The binder in this series covers a patch of β-strands and neighbouring loops on a YdhG-like domain-containing protein from Actinomycetota. The surface mixes hydrophobic side chains with acidic and basic ones.

Target sequence: MDEVEKVLAARAPGIAALARRACTLALDVFPDAVVTADADNIGFGAGRGYRGLVFVVTPQRAHVTLGIARGVGLPDPAGLLEGAGKVHRHVKIRGEADLDRPELRALMVAAVSASQ

The binder, a 122-residue nanobody, starts as: EVQLLESGGGEVQPGGSLRLSCAASGFLISLNAVSWYRQAPGKQREWVSTIDWLENIVYAESVKGRFTISRDNAKNTLYLQMSSLRAEDTAVYYCAKEKLGYDGDGYVPDSWGQGTLVTVKP

Folding the sequences together gives this model.
């Protein structure tokens, strides 16, 4: 938690609030997640190590990026996932309305199910 | 503070092999995309390979089949296994931390190591 708040404290208040909301949603969908953080990213997974990560929240200048493991194979009828080439699949969060979409929650639930 | 420290460079015969290491601190390799780049004498720095947190691995065409990128998340260390080395592989090799670009559509290096010299003898 202290490390997560360090990431958020370095950001503009609006972005920090969105990132905090995204982290809350990730933990609601994945309550057993082990949370890890560095200066730029907050990860949610089964444990430390590459194979366990399901979500990564990255606060950026004008939005929050929610990275989602195995996104290529997930059902995404609303077309929320972005990413091509070298960049893995993610959802851009630009406002609270993006976090309130039931389609996002469904996508995140599918990602947790696929990780187990 | 982000730091990247490359090692493992040296002189090798054509056809030989080397393994480069990059010890990272100030960030978690498991949460980021990380890359190898190289710069030959008199040339621009060129991208070699990238690995991200989803194990999405991509290589420059010139090294495919000869180089293997990997990482050890427990040691926070990135590796480049180089084999079938040729004279044109002679360069200073750099590791880099990538960050998502302005719109999140690509990676842009934002921190670099100091480099390790690889020399393939003629």
């Amino acid at each position: 938690m202290d490390e997560v708040e360090k990431v958020l404290a370095a950001r503009a208040p609006g972005i920090a609030a969105l990132a905090r909301r995204a982290c809350t949603l990730a933990l609601d969908v994945f309550p057993d997640a082990v949370v890890t953080a560095d200066a730029d990213n907050i990860g949610f997974g089964a444990g430390r190590g590459y194979r366990g990560l399901v979500f990564v929240v990255t606060p950026q200048r004008a939005h929050v990026t929610l990275g989602i493991a195995r996104g290529v194979g997930l059902p995404d009828p609303a077309g929320l996932l972005e990413g091509a080439g070298k960049v893995h699949r993610h959802v851009k969060i630009r406002g609270e309305a993006d976090l309130d979409r039931p389609e996002l929650r469904a996508l995140m639930v599918a990602a947790v199910s696929a990780s187990q | 503070e982000v730091q990247l420290l490359e090692s493992g460079g040296g002189e090798v015969q054509p056809g030989g092999s080397l393994r480069l290491s990059c010890a990272a601190s100030g960030f978690l390799i498991s949460l980021n995309a990380v890359s190898w780049y190289r710069q030959a004498p008199g040339k621009q720095r060129e991208w070699v390979s990238t690995i991200d947190w989803l194990e999405n691995i991509v290589y420059a065409e010139s090294v495919k089949g000869r180089f293997t990128i990997s990482r050890d998340n427990a040691k926070n260390t990135l590796y480049l296994q180089m084999s079938s080395l040729r004279a044109e592989d002679t360069a200073v090799y750099y590791c880099a931390k990538e960050k998502l670009g302005y719109d999140g559509d690509g990676y842009v290096p934002d921190s670099w190591g100091q480099g390790t010299l690889v020399t393939v003898k003629p």

All structures and effects on binding described here are computed, not measured. Numbering is sequential along each chain and follows no antibody scheme.

At the outset, the binder's CDR1 loop lies near target D38 and N41, CDR2 reaches target L53, V56 and H88, and CDR3 meets target Q60, V87 and K92. Each round makes one or two substitutions in the reference, meaning the best design so far, and compares the variant with it.

## Round 1

Binder G101, in CDR3, hydrogen-bonds through its backbone to target Q60. Does G101D leave binding intact?

Yes, predicted binding is essentially untouched, and the reference stays. Aspartate keeps the bond, probably because it needs no particular side chain.

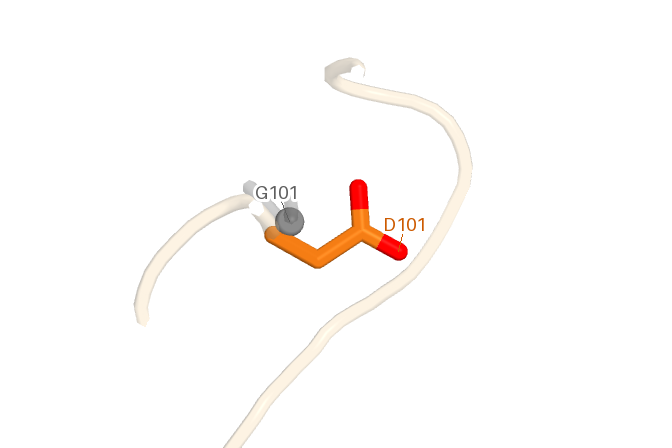
G101D, with the old side chain gray and the new one orange; target residues, blue in these close-ups, are too distant to appear here. The close-ups each come from a single predicted structure, whose polar contacts are dashed; the text follows the consensus of the predictions, so the two can differ.

## Round 2

Binder L31, in CDR1, rests against target A37, D38, N41 and L53, and its backbone bonds to N41. Can the L31W variant out-bind the reference?

No, it is predicted to fall far short. No reliable binding arrangement emerges, so new contacts are unknown, but tryptophan may be too bulky here.

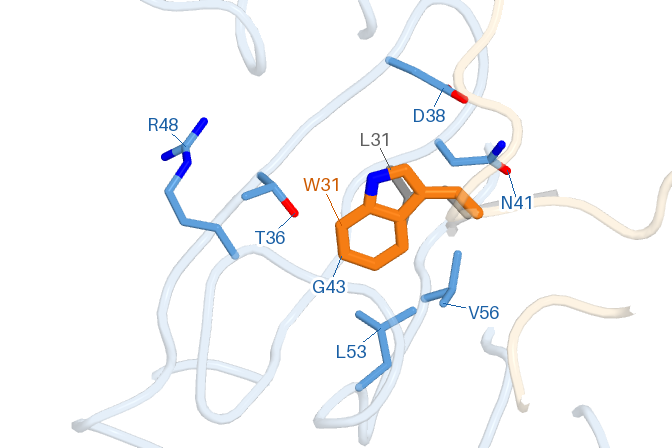
L31W among target T36, D38, N41 and L53.

## Round 3

In CDR3, binder L100 touches target Q60 and T65, while binder Y107 touches target K86 and V87. True or false: L100I+Y107P would cost some binding.

True, much of the predicted binding is lost, and the binder's placement becomes uncertain. Proline removes an aromatic ring and may distort the loop, though either substitution could be responsible.

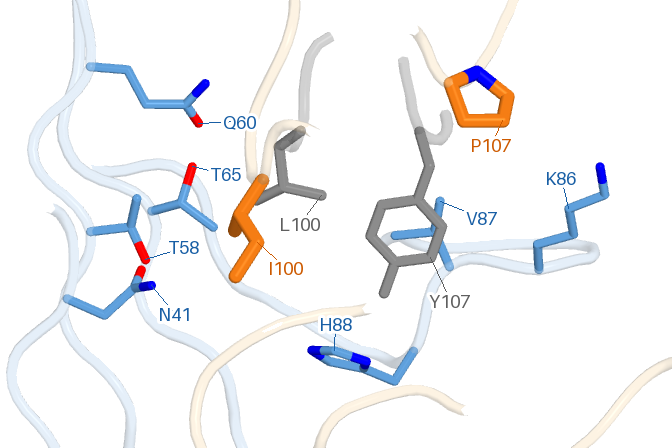
L100I+Y107P laid onto the reference's pose, beside target Q60, T65, K86 and V87.

## Round 4

The backbone of binder D103, in CDR3, bonds to target K92. Would the D103Y variant outcompete the reference?

No, it would be expected to lose. With no dependable pose, contacts cannot say why; perhaps this stretch of loop prefers a small or acidic side chain.

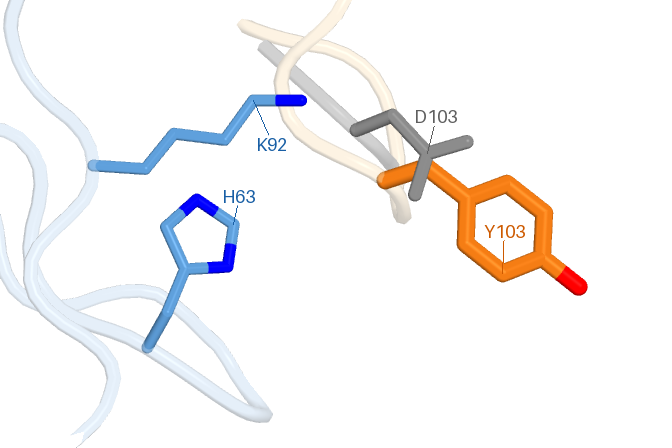
D103Y near target H63 and K92.

## Round 5

In CDR3, binder G101 has its backbone bond to target Q60, and binder G106 grazes target V87. Does G101D+G106T leave binding intact?

Yes, and predicted binding improves, making this the new reference. Both positions keep their contacts, which leaves the gain unexplained. Since G101D alone is neutral, G106T seems to matter, by itself or with D101, possibly by stiffening the loop.

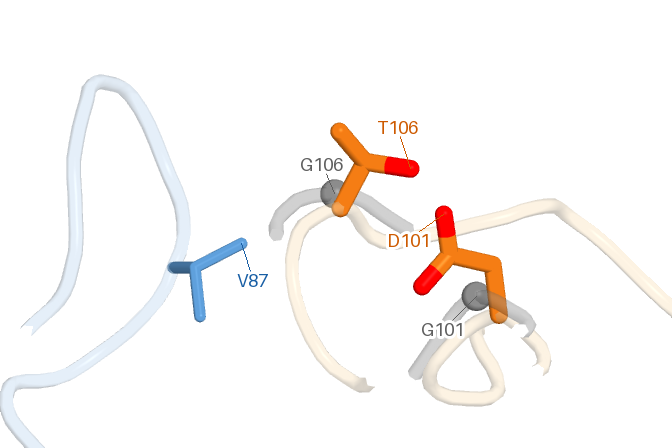
G101D+G106T, shown with target V87.

## Round 6

Binder V58, in CDR2, lies against target K86, and binder L100 against target Q60 and T65. Can the V58E+L100Y variant out-bind the reference?

No, its computed binding falls short. E58 touches target K86 and V87, while Y100 moves to target H88 and H90 and the binder shifts. The ring may not fit leucine's place, but its effect is not isolated.

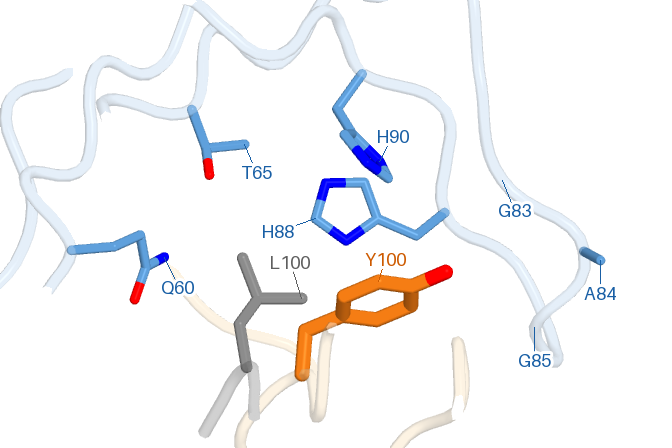
L100Y with target Q60, T65, H88 and H90.

## Round 7

Binder L54, in CDR2, now contacts target L53, V56, G67, I68, A69 and H88. True or false: L54I would weaken binding.

False; predicted binding rises, and L54I joins the reference. I54 touches only target A69, while binder L28 regains a backbone bond to target D38. Leucine may have been crowding binder W53, which uses much the same patch.

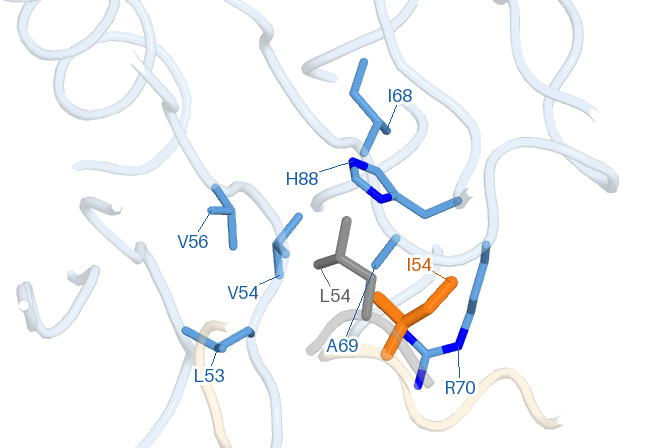
L54I near target L53, V56, I68, A69 and H88.

## Round 8

Binder W53, in CDR2, spreads over target L53, V54, V56, G67, I68, A69 and H88. Binder Y107 lies along target K86 and V87, and both aromatic residues hydrogen-bond to target H88. Would the W53F+Y107P variant outcompete the reference?

No, it is predicted to lose by a wide margin. The binder shifts, F53 keeps only target L53, V56 and G67, and P107 makes no lasting contact. Reduced packing and the loss of both hydrogen bonds probably contribute.

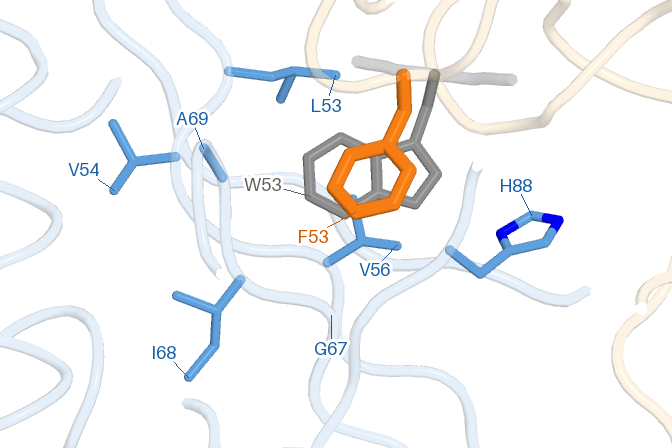
W53F with target L53, V56, G67 and H88.

## Round 9

Binder V58 and Y107 both touch target K86, and the tyrosine also meets target V87 and H88. Does V58E+Y107E leave binding intact?

No, it impairs modelled binding. E58 touches target V87 and E107 bonds to target K86, yet neither forms a salt bridge with that lysine. Binder L100 and D101 lose their contacts with target Q60, suggesting that CDR3 is pulled out of place.

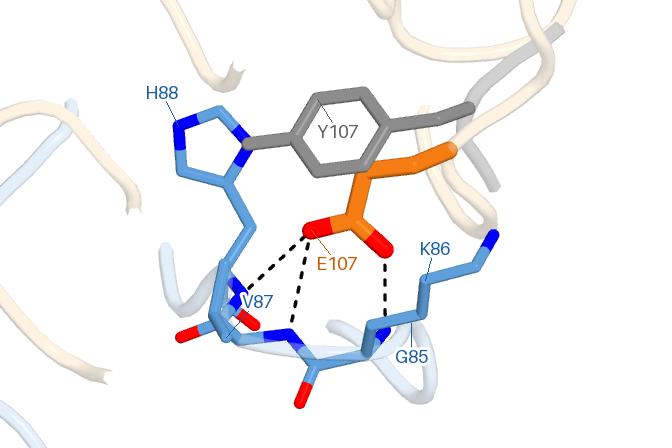
Y107E beside target G85, K86, V87 and H88.

## Round 10

Binder W53 covers the patch between target L53 and H88, while binder V58 meets target K86. Can the W53H+V58Q variant out-bind the reference?

No, it falls short in the prediction. Q58 adds a bond to the backbone of target G85, but H53 contacts only target V56. The smaller, more polar ring likely leaves the hydrophobic patch poorly covered.

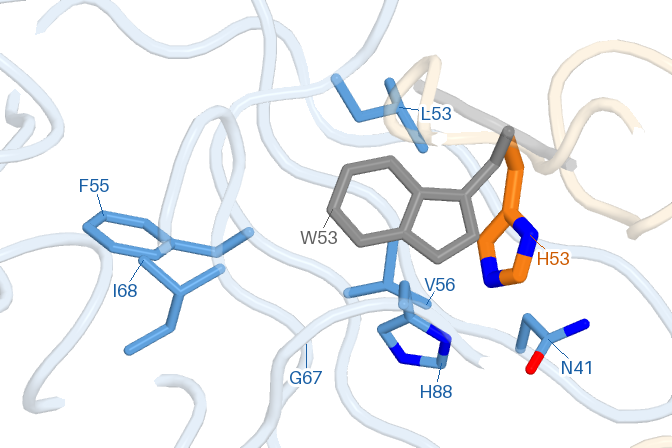
W53H with target L53, V56, I68 and H88.

## Round 11

Binder Y102, in CDR3, leans on target R61. True or false: Y102F would sacrifice some binding.

False; predicted binding is retained, and the reference is unchanged. F102 only brushes target Q60, R61 and H63, suggesting that the hydroxyl and the closer arginine contact add little.

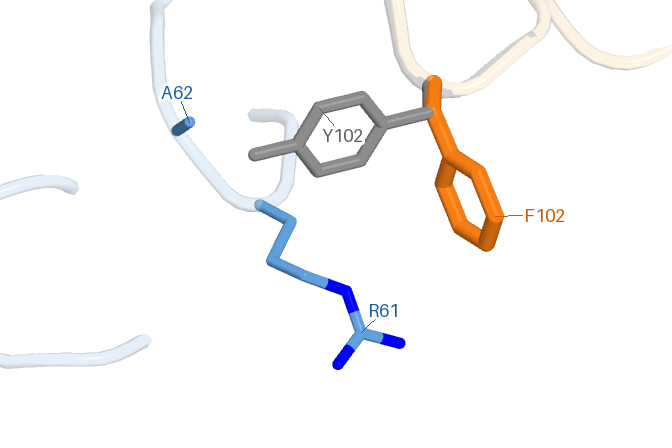
Y102F near target R61 and A62.

## Round 12

Binder L100 touches target Q60 and T65. Further along CDR3, D105 forms a salt bridge with target K92 while sitting near the like charge of target E82. Would L100V+D105F outcompete the reference?

No, it would be expected to lose. V100 moves to target V87, and F105 to target G83, A84 and H90. The salt bridge disappears, as do backbone bonds to target Q60, H90 and K92, which may outweigh any relief from repulsion.

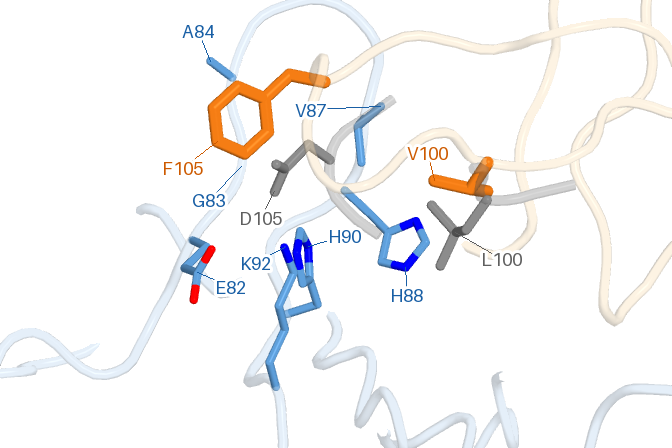
L100V+D105F with target E82, V87, H90 and K92.

## Round 13

Binder L31 sits against target A37, D38, N41 and L53, while binder Y107 touches target K86 and V87 and bonds to H88. Does L31Q+Y107F leave binding intact?

No, predicted binding is severely impaired, and no trustworthy pose remains. Glutamine makes position 31 polar and phenylalanine lacks tyrosine's hydroxyl; either change could matter.

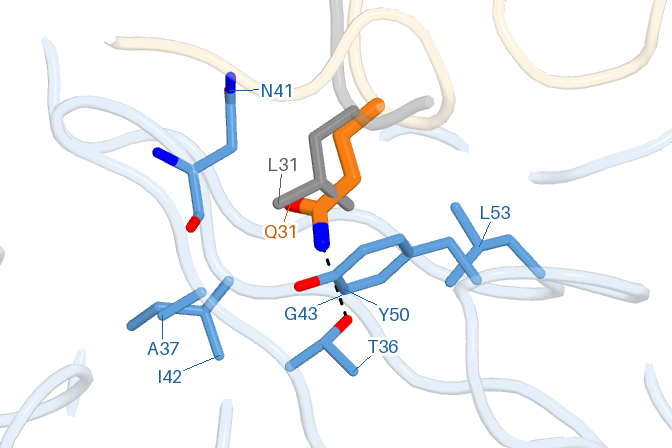
L31Q among target T36, A37, N41 and L53.

## Round 14

Binder I54 touches target A69, and binder Y102 touches target R61. Can the I54D+Y102A variant out-bind the reference?

Yes, by a large predicted margin, and it becomes the reference. D54 still touches target A69, and A102 skims target Q60 and H63. Nearby, binder D52 gains hydrogen bonds to the side chain and backbone of target H88, and binder T50 meets target K86. CDR2 may seat better with aspartate near target R70, or trimming the tyrosine may let the binder settle; the two effects cannot be separated.

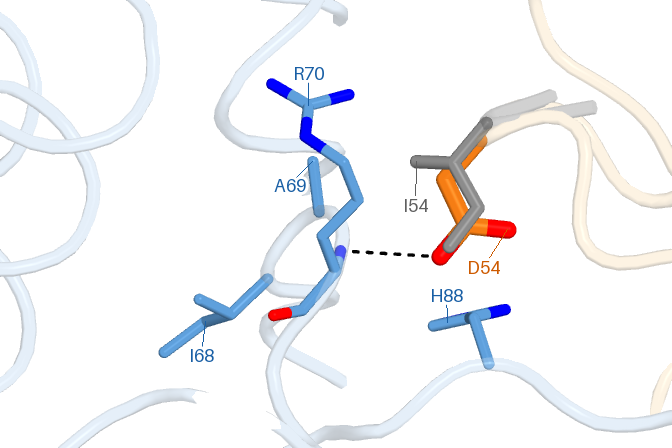
I54D beside target I68, A69, R70 and H88.

## Round 15

Binder K97, in CDR3, forms a salt bridge with target D40. True or false: K97H would cost some binding.

False; computed binding holds steady, and the reference stays. H97 has no persistent target contact, so the bridge seems dispensable, perhaps because binder K99 also pairs with target D40 in the reference.

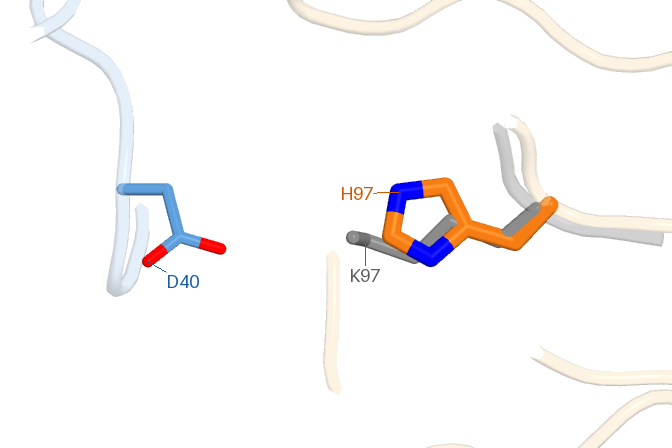
K97H, shown with target D40.

## Round 16

In CDR1, binder S30 grazes target L53, and binder L31 contacts target A37, D38 and N41. Would the S30T+L31H variant outcompete the reference?

Plausibly not; they are predicted to be evenly matched, so neither substitution is kept. T30 remains peripheral. H31 keeps the backbone bond to target N41, touches target L53 and hydrogen-bonds to target T36, which may compensate for leucine's lost packing.

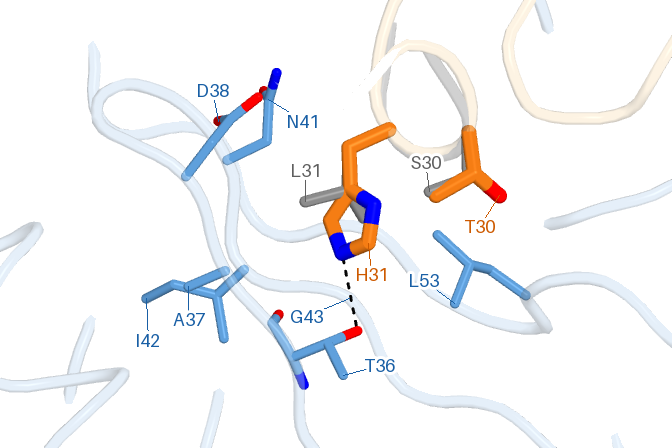
S30T+L31H with target T36, D38, N41 and L53.

## Round 17

Binder L31 rests on target A37, D38 and N41, while binder E55, in CDR2, forms a salt bridge with target R51. Does L31F+E55R leave binding intact?

No, modelled binding drops sharply. F31 additionally reaches target T36, G43 and L53, but R55 finds no stable partner, and binder D52 and W53 lose hydrogen bonds to target H88. The charge reversal is a plausible cause, though the larger ring may contribute.

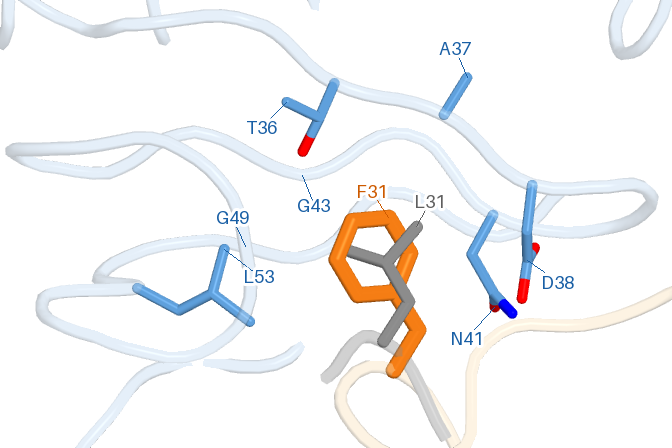
L31F among target T36, A37, D38, N41 and L53.

## Round 18

Binder W53 covers the patch around target L53, V56 and I68 and bonds to target H88; binder D54 touches target A69. Can the W53E+D54Q variant out-bind the reference?

No, its predicted binding falls far short. Q54 reaches target I68 and A69, but E53 makes only glancing contact with target L53, V56 and H88. A charged carboxylate is probably a poor replacement for a broad ring on this largely nonpolar surface.

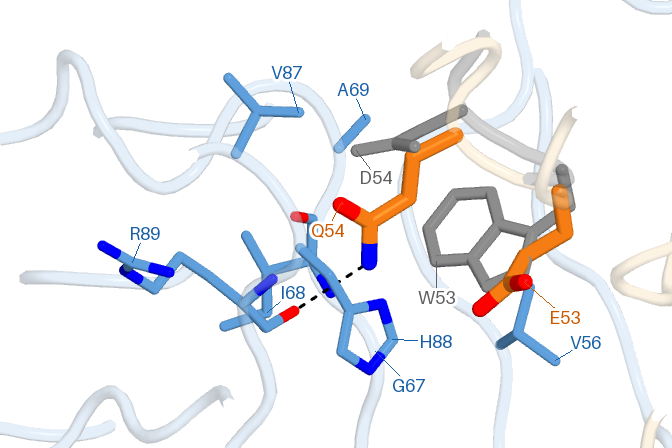
W53E+D54Q near target V56, I68, A69 and H88.

## What the predictions favor

The best design is the round 14 variant, predicted to bind far better than the start. It carries L54D+G101D+Y102A+G106T, with position 54 passing through isoleucine.

Its sequence is: EVQLLESGGGEVQPGGSLRLSCAASGFLISLNAVSWYRQAPGKQREWVSTIDWDENIVYAESVKGRFTISRDNAKNTLYLQMSSLRAEDTAVYYCAKEKLDADGDTYVPDSWGQGTLVTVKP

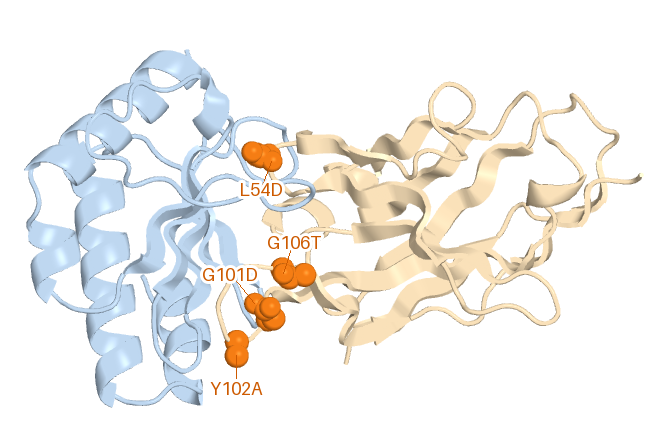
The final complex, with the target pale blue, the binder pale orange and side chains that differ from the start as orange spheres.

The predictions favor an interface centred on CDR2, with tryptophan at binder position 53 covering the hydrophobic patch and joining binder D52 in bonding to target H88. Around it, they favor glutamate at 55 facing target R51, and aspartate at 54, at least alongside alanine at 102. In CDR1, position 31 suits leucine and tolerates histidine.

In CDR3, the favored design keeps leucine at 100, aspartate at 105 facing target K92, and tyrosine at 107 along target K86 and V87. It pairs D101 with T106 and preserves backbone bonds to target Q60, H90 and K92. Binder K97 and the hydroxyl of Y102 appear expendable.

The clearest things to avoid in the binder are tryptophan at 31 and tyrosine at 103. On the weaker evidence of paired substitutions, the predictions also disfavor shrinking W53, reversing the charge of E55, making V58 polar, and replacing L100 or Y107.